# Nanobody substitutions against a BON domain-containing protein

The target is a BON domain-containing protein from Pseudomonadota.

Target sequence: MDVTEHVKTALQNNDALKGFDITVVTLKGDVRLMGQLDSQAQIDEAIRIARSSDGAHSIHDELTLKK

Starting nanobody, numbered sequentially along the chain: QVQLVESGGGPVEAGGSLRLSCAASGRTDSIAFMAWFRQAPGKEREFLSVLNPRTGTTSIADSVKGRFTMSRDPAKITVYLQMNGLKPEDTAVYYCAALRRGRVYDADSLSDYADWGQGTQVTVSS

Here is the predicted structure of the unmutated complex.
Amino acid sequence: MDVTEHVKTALQNNDALKGFDITVVTLKGDVRLMGQLDSQAQIDEAIRIARSSDGAHSIHDELTLKK
Amino acid sequence: QVQLVESGGGPVEAGGSLRLSCAASGRTDSIAFMAWFRQAPGKEREFLSVLNPRTGTTSIADSVKGRFTMSRDPAKITVYLQMNGLKPEDTAVYYCAALRRGRVYDADSLSDYADWGQGTQVTVSS
């Protein structure tokens, strides 16, 4: 399963994240995430999903907290 | 609903420089990333660079790293491709493309991009 499909499936299946407008672009092993989330725990989980994908080499998070 | 218009192409001598522009209009709040591609005669369309227009952060293809730089105008949804050290093999139609918010994309997958410009021709002579 490639990085793009792993991240897509994992975000869709994550109850804490699936209600948020998270955008991801992958280029081979580079993964870039953006979006606004409600907690640092949610940000950490999105990053964990990206980092756990086979073939992911670099994670660039541009995720922010809503105030 | 998003329109992309490229400009800045033209003839240039080898070793020269050009800066391409892509202006976005319409529902620009839906744009998450903007990208440059090119298509040389007889070749497949090739990914060059993708940029987050809100932060200016970029990823660039290895084939043009060090020669091409993607940037943005922070005041509007407009991106640039600065091309230095141009070679005859850089001759191509250059395309601007966009990715919408809320999805997971592969940057070099052509089918992932819903919005494309019409392209601008760059011709590099020796």

All structures and binding effects described here are computational predictions, not experimental measurements.

## CDR3 and its neighbours on the target's strands

The first trial is D108R, in the nanobody's CDR3, where the aspartate packs against target L27. The modelled interface deteriorates sharply. The nanobody adopts a different pose, with R108 only grazing target T26. Target K28 is next to L27, so a positive charge may be unwelcome here.

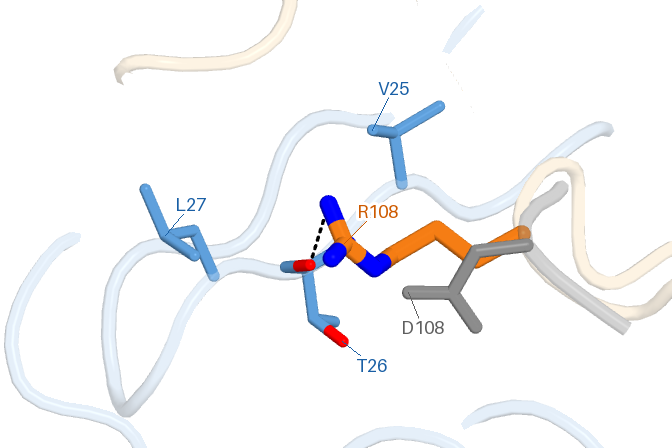
D108R near target V25, T26 and L27, with the old side chain in gray, the new one in orange and target residues in blue. These views use one predicted model apiece and draw its polar contacts as dashes; the text counts only contacts that most of the models share.

Going back to the starting design, G102R replaces a CDR3 glycine whose backbone hydrogen-bonds to target D21 and T23. The result is a large deterioration, and the model cannot place the nanobody with confidence. An arginine near D21 looks attractive on paper, but the loop may need glycine's small size or unusual backbone angles to approach the target.

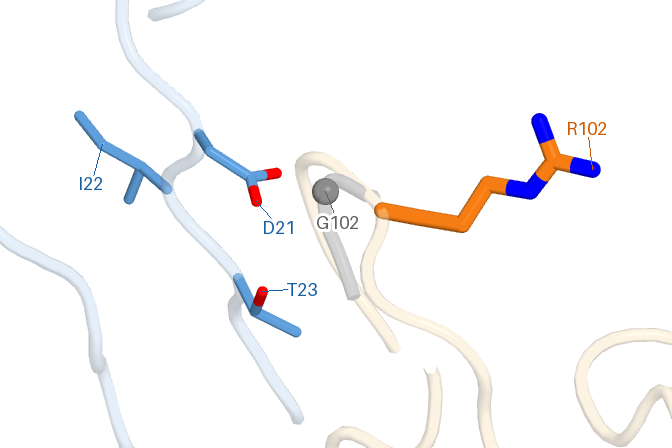
G102R with target D21, I22 and T23.

F33M/T55S/G102S changes that same glycine along with F33 in CDR1, which packs on target T23, V25, R32 and M34, and T55 in CDR2, which packs against and hydrogen-bonds to target E62. Together they make the modelled interface deteriorate badly. M33 reaches only R32 and M34, S55 hardly meets E62, and S102 keeps the backbone bond to T23 but loses D21. Contacts thin out at every changed site, so the blame cannot be assigned to one.

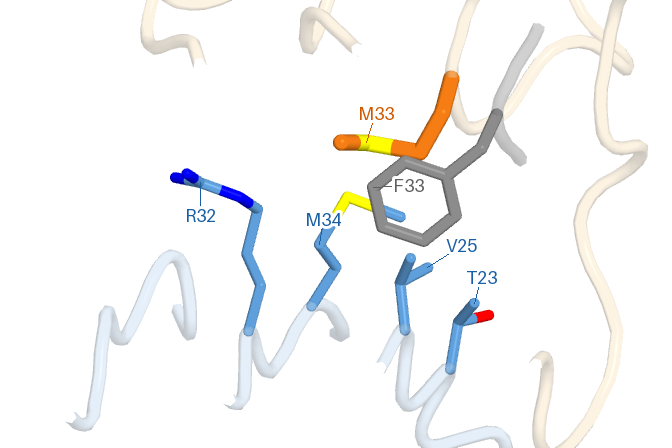
F33M with target T23, V25, R32 and M34.

In D106T, the CDR3 aspartate being replaced only brushes target T4 and T26. The modelled interface deteriorates by a wide margin. T106 packs on T4 and K8 of the target helix, but the nanobody sits in a different pose. The aspartate may matter more for shaping the loop than for touching the target.

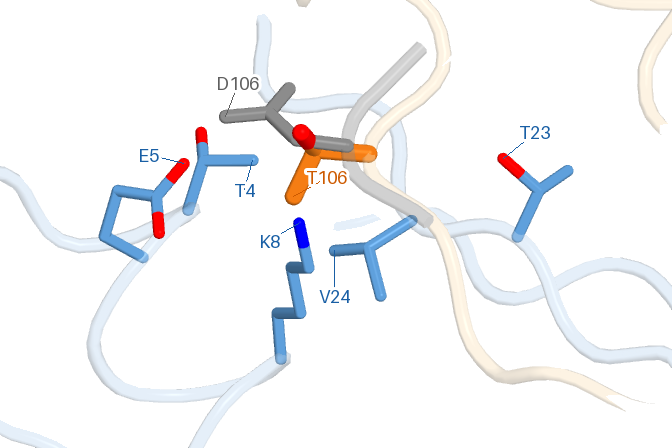
D106T with target T4, E5, K8, T23 and V24.

## CDR1 and CDR3 over the target's sheet and helix

A32G removes a CDR1 methyl group that rests on target T23. The modelled interface improves, making this the best design so far. G32 has only glancing contact with T23 and M34, while the neighbouring nanobody residue F33 adds target V24 to its contacts. The extra room or flexibility may let the ring settle better, apparently outweighing two costs: nanobody D108 stops packing on target L27, and nanobody D106 comes close to the like-charged target D2.

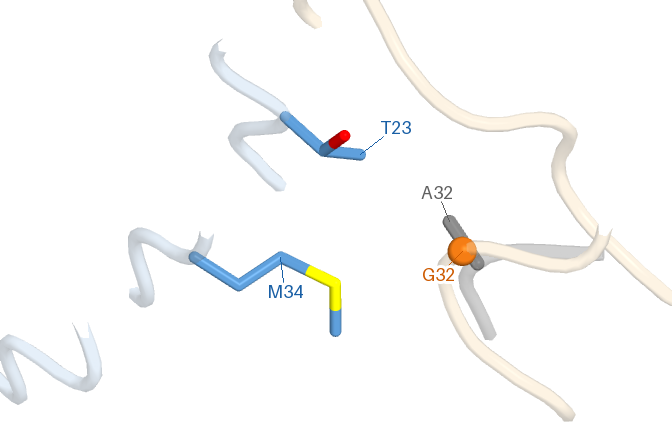
A32G beside target T23 and M34.

With A32G carried forward, D106L replaces the aspartate now near target D2. The modelled interface deteriorates steeply. L106 packs on target T4, E5, K8 and V24, but the pose shifts, and nanobody F33 slides off target V24, V25 and R32 toward D21 and I22. As with threonine, new packing on the helix comes with a displaced binder, which suggests that the aspartate helps preserve the original alignment despite its nearby like charge.

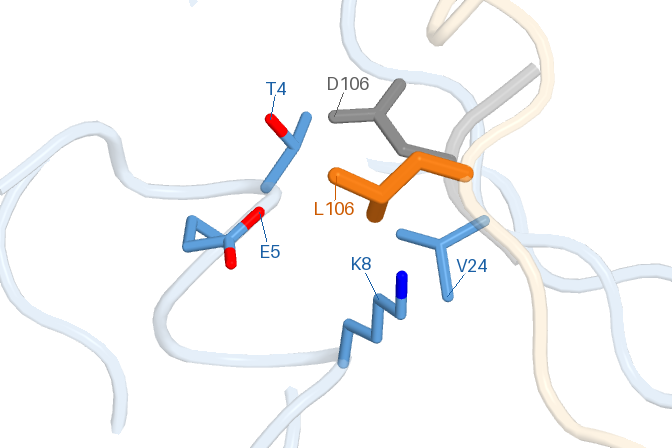
D106L with target T4, E5, K8 and V24.

L99I swaps a CDR3 leucine that packs on target V25 for its isomer. A large deterioration of the modelled interface follows. I99 still packs on V25, and the only contact lost is between nanobody F33 and target V24. Branching closer to the backbone might nudge that ring, but the contacts do not explain so large an effect.

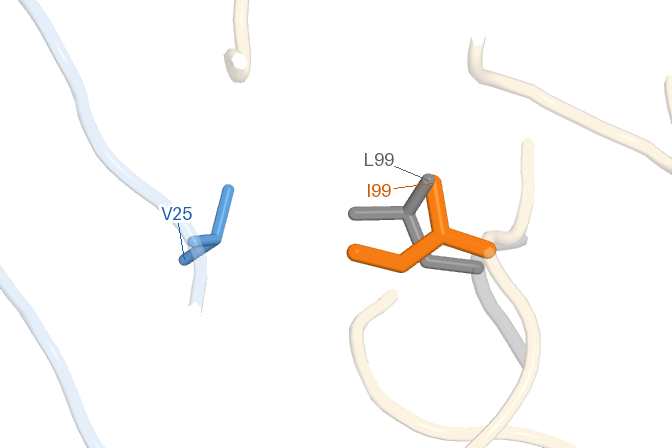
L99I next to target V25.

T58L/L99P/G102I alters the same leucine and two residues that bind through their backbones: T58 in CDR2 to target R32, and G102 to target D21 and T23. The modelled interface deteriorates greatly, leaving no reliable pose. Proline and isoleucine both restrict the backbone and could distort CDR3, although the individual effects cannot be separated.

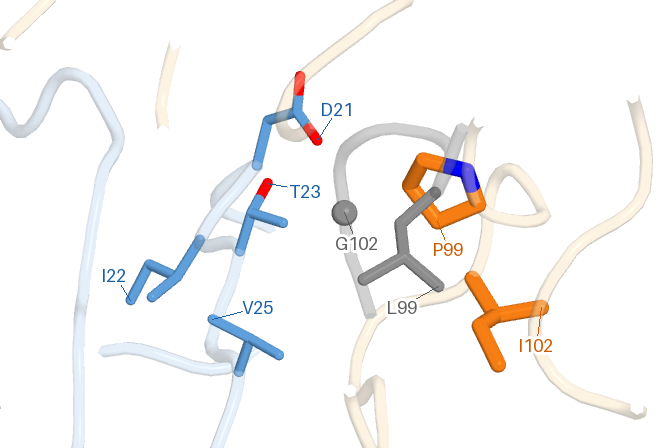
G102I and L99P with target D21, I22, T23 and V25.

F33W enlarges the CDR1 ring that lies across target T23, V24, V25, R32 and M34. Here the modelled interface deteriorates, though less severely. W33 loses T23 and V24, and nanobody T57 loses its hydrogen bond to target R32. A new salt bridge from nanobody D108 to target K28 does not make up the difference. Phenylalanine seems to match this patch better than the bulkier indole does.

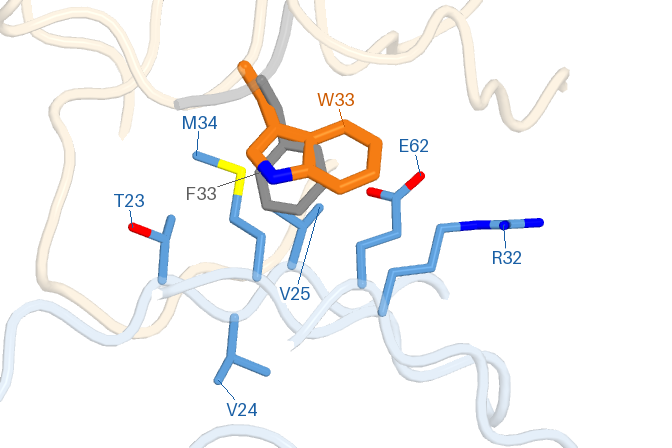
F33W with target T23, V24, V25, R32, M34 and E62.

## CDR3 along the strand edge, and its surroundings

N52F/V104F/Y105N changes three well-connected nanobody residues. N52 in CDR2 packs on target M34 and E62 and hydrogen-bonds to E62, while V104 packs on target V7, K8 and V24, between helix and strand. Y105 rests on target T23 and pairs its backbone with V24 and T26. The modelled interface deteriorates heavily, and no trustworthy pose emerges. A lost polar partner for E62, crowding against the helix or the removal of the tyrosine ring could each contribute.

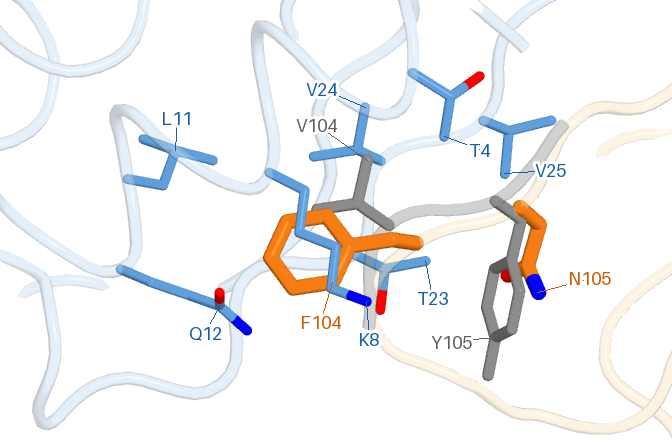
V104F and Y105N with target T4, K8, L11, Q12, T23, V24 and V25.

L99W puts a large aromatic in place of the leucine on target V25. This brings a severe deterioration, with no pose the model is sure of. Taken with isoleucine and proline, it suggests that the position needs leucine's particular shape, and that hydrophobicity alone is not enough.

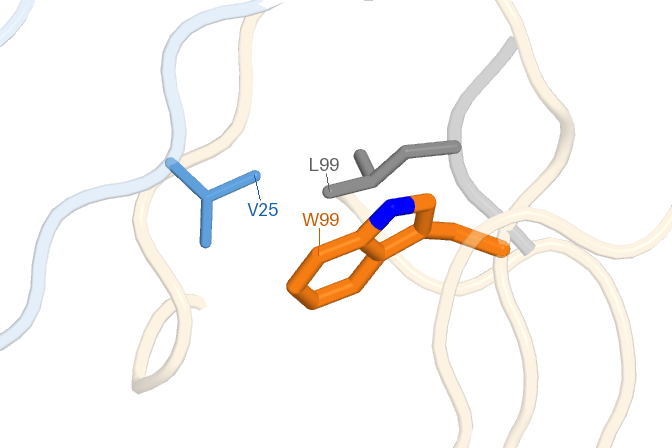
L99W next to target V25.

Y105F removes just the hydroxyl from the tyrosine that packs on target T23 and makes backbone bonds to V24 and T26. The modelled interface deteriorates dramatically. F105 keeps those backbone bonds but no longer packs on T23. The hydroxyl may help position the ring or support the loop, although it shows no hydrogen bond to the target that would confirm a direct role.

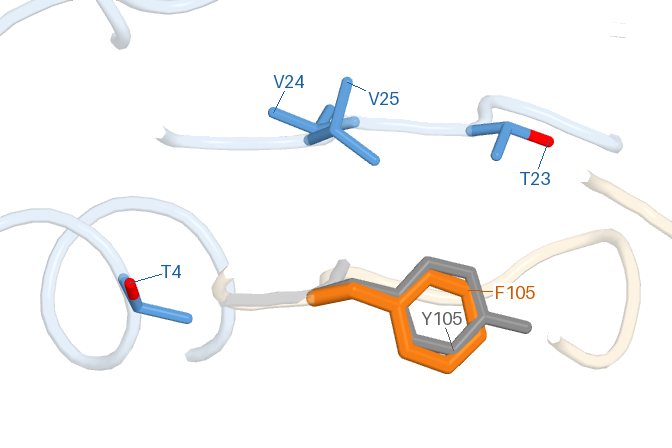
Y105F with target T4, T23, V24 and V25.

A107P replaces a CDR3 alanine that packs on target L27 and shares a backbone hydrogen bond with target T26. The deterioration is again large, and the model finds no convincing placement. Proline has no amide hydrogen to donate and constrains the backbone, so it probably disrupts pairing along the target strand.

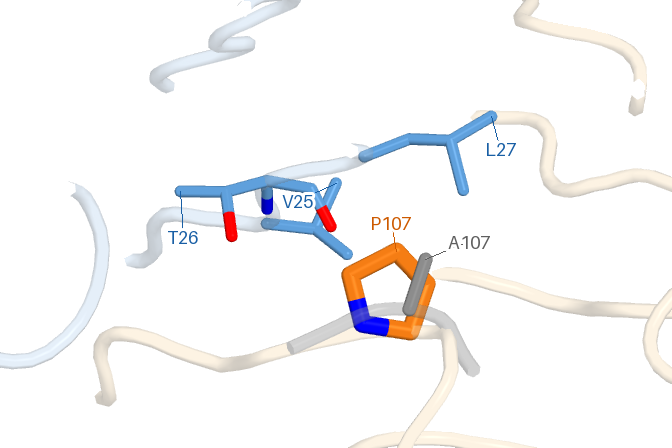
A107P with target V25, T26 and L27.

A107Y offers a larger side chain at that same contact with target T26 and L27. The modelled interface deteriorates substantially. Y107 retains the backbone bond and packs on both residues, and nanobody V50 and S59 also gain contact with L27. These added contacts do not explain the result, but they show that more packing need not mean a better predicted fit.

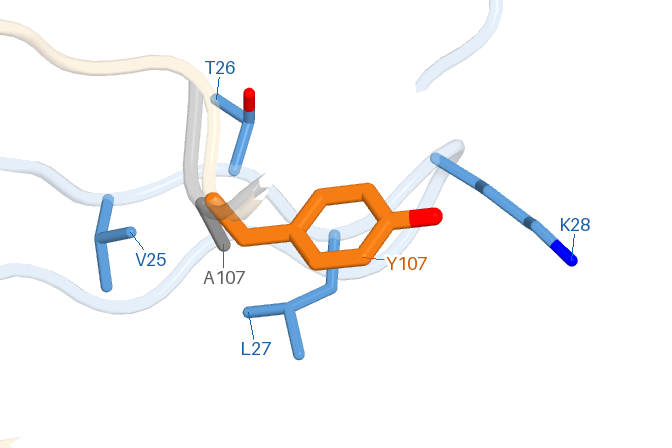
A107Y with target V25, T26, L27 and K28.

R103G strips the side chain from a CDR3 residue that engages the target through a backbone hydrogen bond with V24. The modelled interface improves, and the substitution joins A32G in the best design so far. G103 keeps that bond, while nanobody N52 and T55 lose some packing on target E62. No new contact accounts for the gain; perhaps glycine eases the loop into its strand pairing.

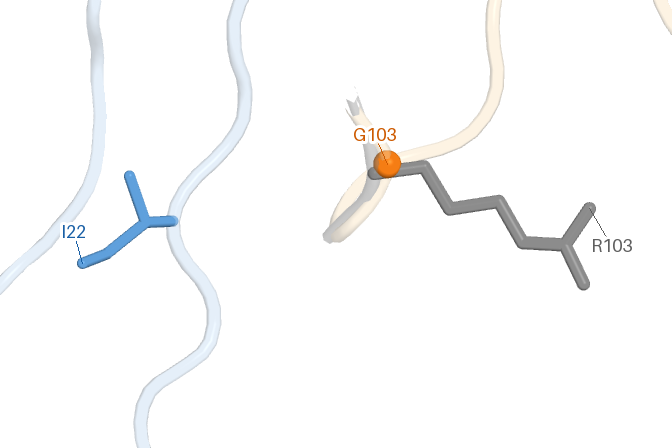
R103G near target I22.

## Charged residues around the rim

T57R/R101K/D108E is made on that double-glycine design. T57 in CDR2 hydrogen-bonds to target R32 and E62 and packs on E62, R101 in CDR3 packs against target D21 and forms a salt bridge with it, and D108 only skims target L27 and K28. With all three changed, the modelled interface improves, and they are kept.

R57 packs on E62 without the old hydrogen bonds, and K101 gives up D21, just brushing T23. E108 packs on L27 and forms a salt bridge with K28, while nanobody T55 regains its packing on E62. Glutamate's longer reach is a plausible contributor and fits the poor showing of arginine at 108, but none of these substitutions is tested alone.

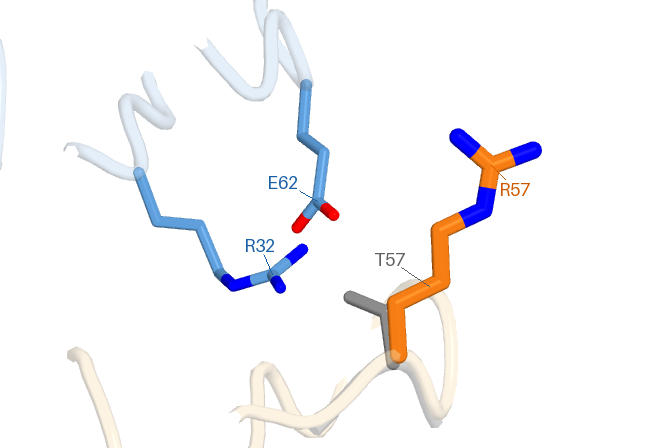
T57R with target R32 and E62.

## What the target wants from a binder

The best design overall carries A32G/T57R/R101K/R103G/D108E. Its modelled interface is greatly improved over the start and is predicted with confidence.

Final nanobody sequence: QVQLVESGGGPVEAGGSLRLSCAASGRTDSIGFMAWFRQAPGKEREFLSVLNPRTGRTSIADSVKGRFTMSRDPAKITVYLQMNGLKPEDTAVYYCAALRKGGVYDAESLSDYADWGQGTQVTVSS

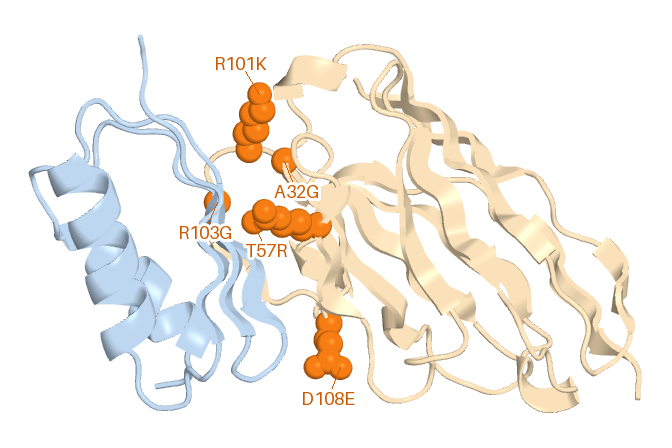
The whole final complex, with the target in pale blue, the nanobody in pale orange and side chains that differ from the start as orange spheres.

The predictions favor a CDR3 that runs along the target strand from T23 to L27, with backbone hydrogen bonds from nanobody positions 102, 103, 105 and 107. They prefer glycine at 102 and 103, tyrosine at 105 and a small alanine at 107. Nanobody V104 sits between the target's helix and strand, and D106 fares better than either uncharged replacement.

On the face of the sheet, the preferred nanobody residues are phenylalanine at 33, spanning target T23 to V25 plus R32 and M34, glycine beside it at 32, and leucine at 99 on target V25. At the rim, the best model has polar CDR2 side chains, with N52 and T55 bonding to target E62 and S59 to target D30 and R32. Nanobody F47 and E108 pack on target L27, and the acidic E108 also pairs with target K28.

In the nanobody, the predictions argue against extra bulk at 33, 99, 102 and 107, proline in the paired strand, and a positive charge at 108. Even conservative changes at 99 and 105 are costly in these models, as is new helix packing that pulls the binder out of its pose.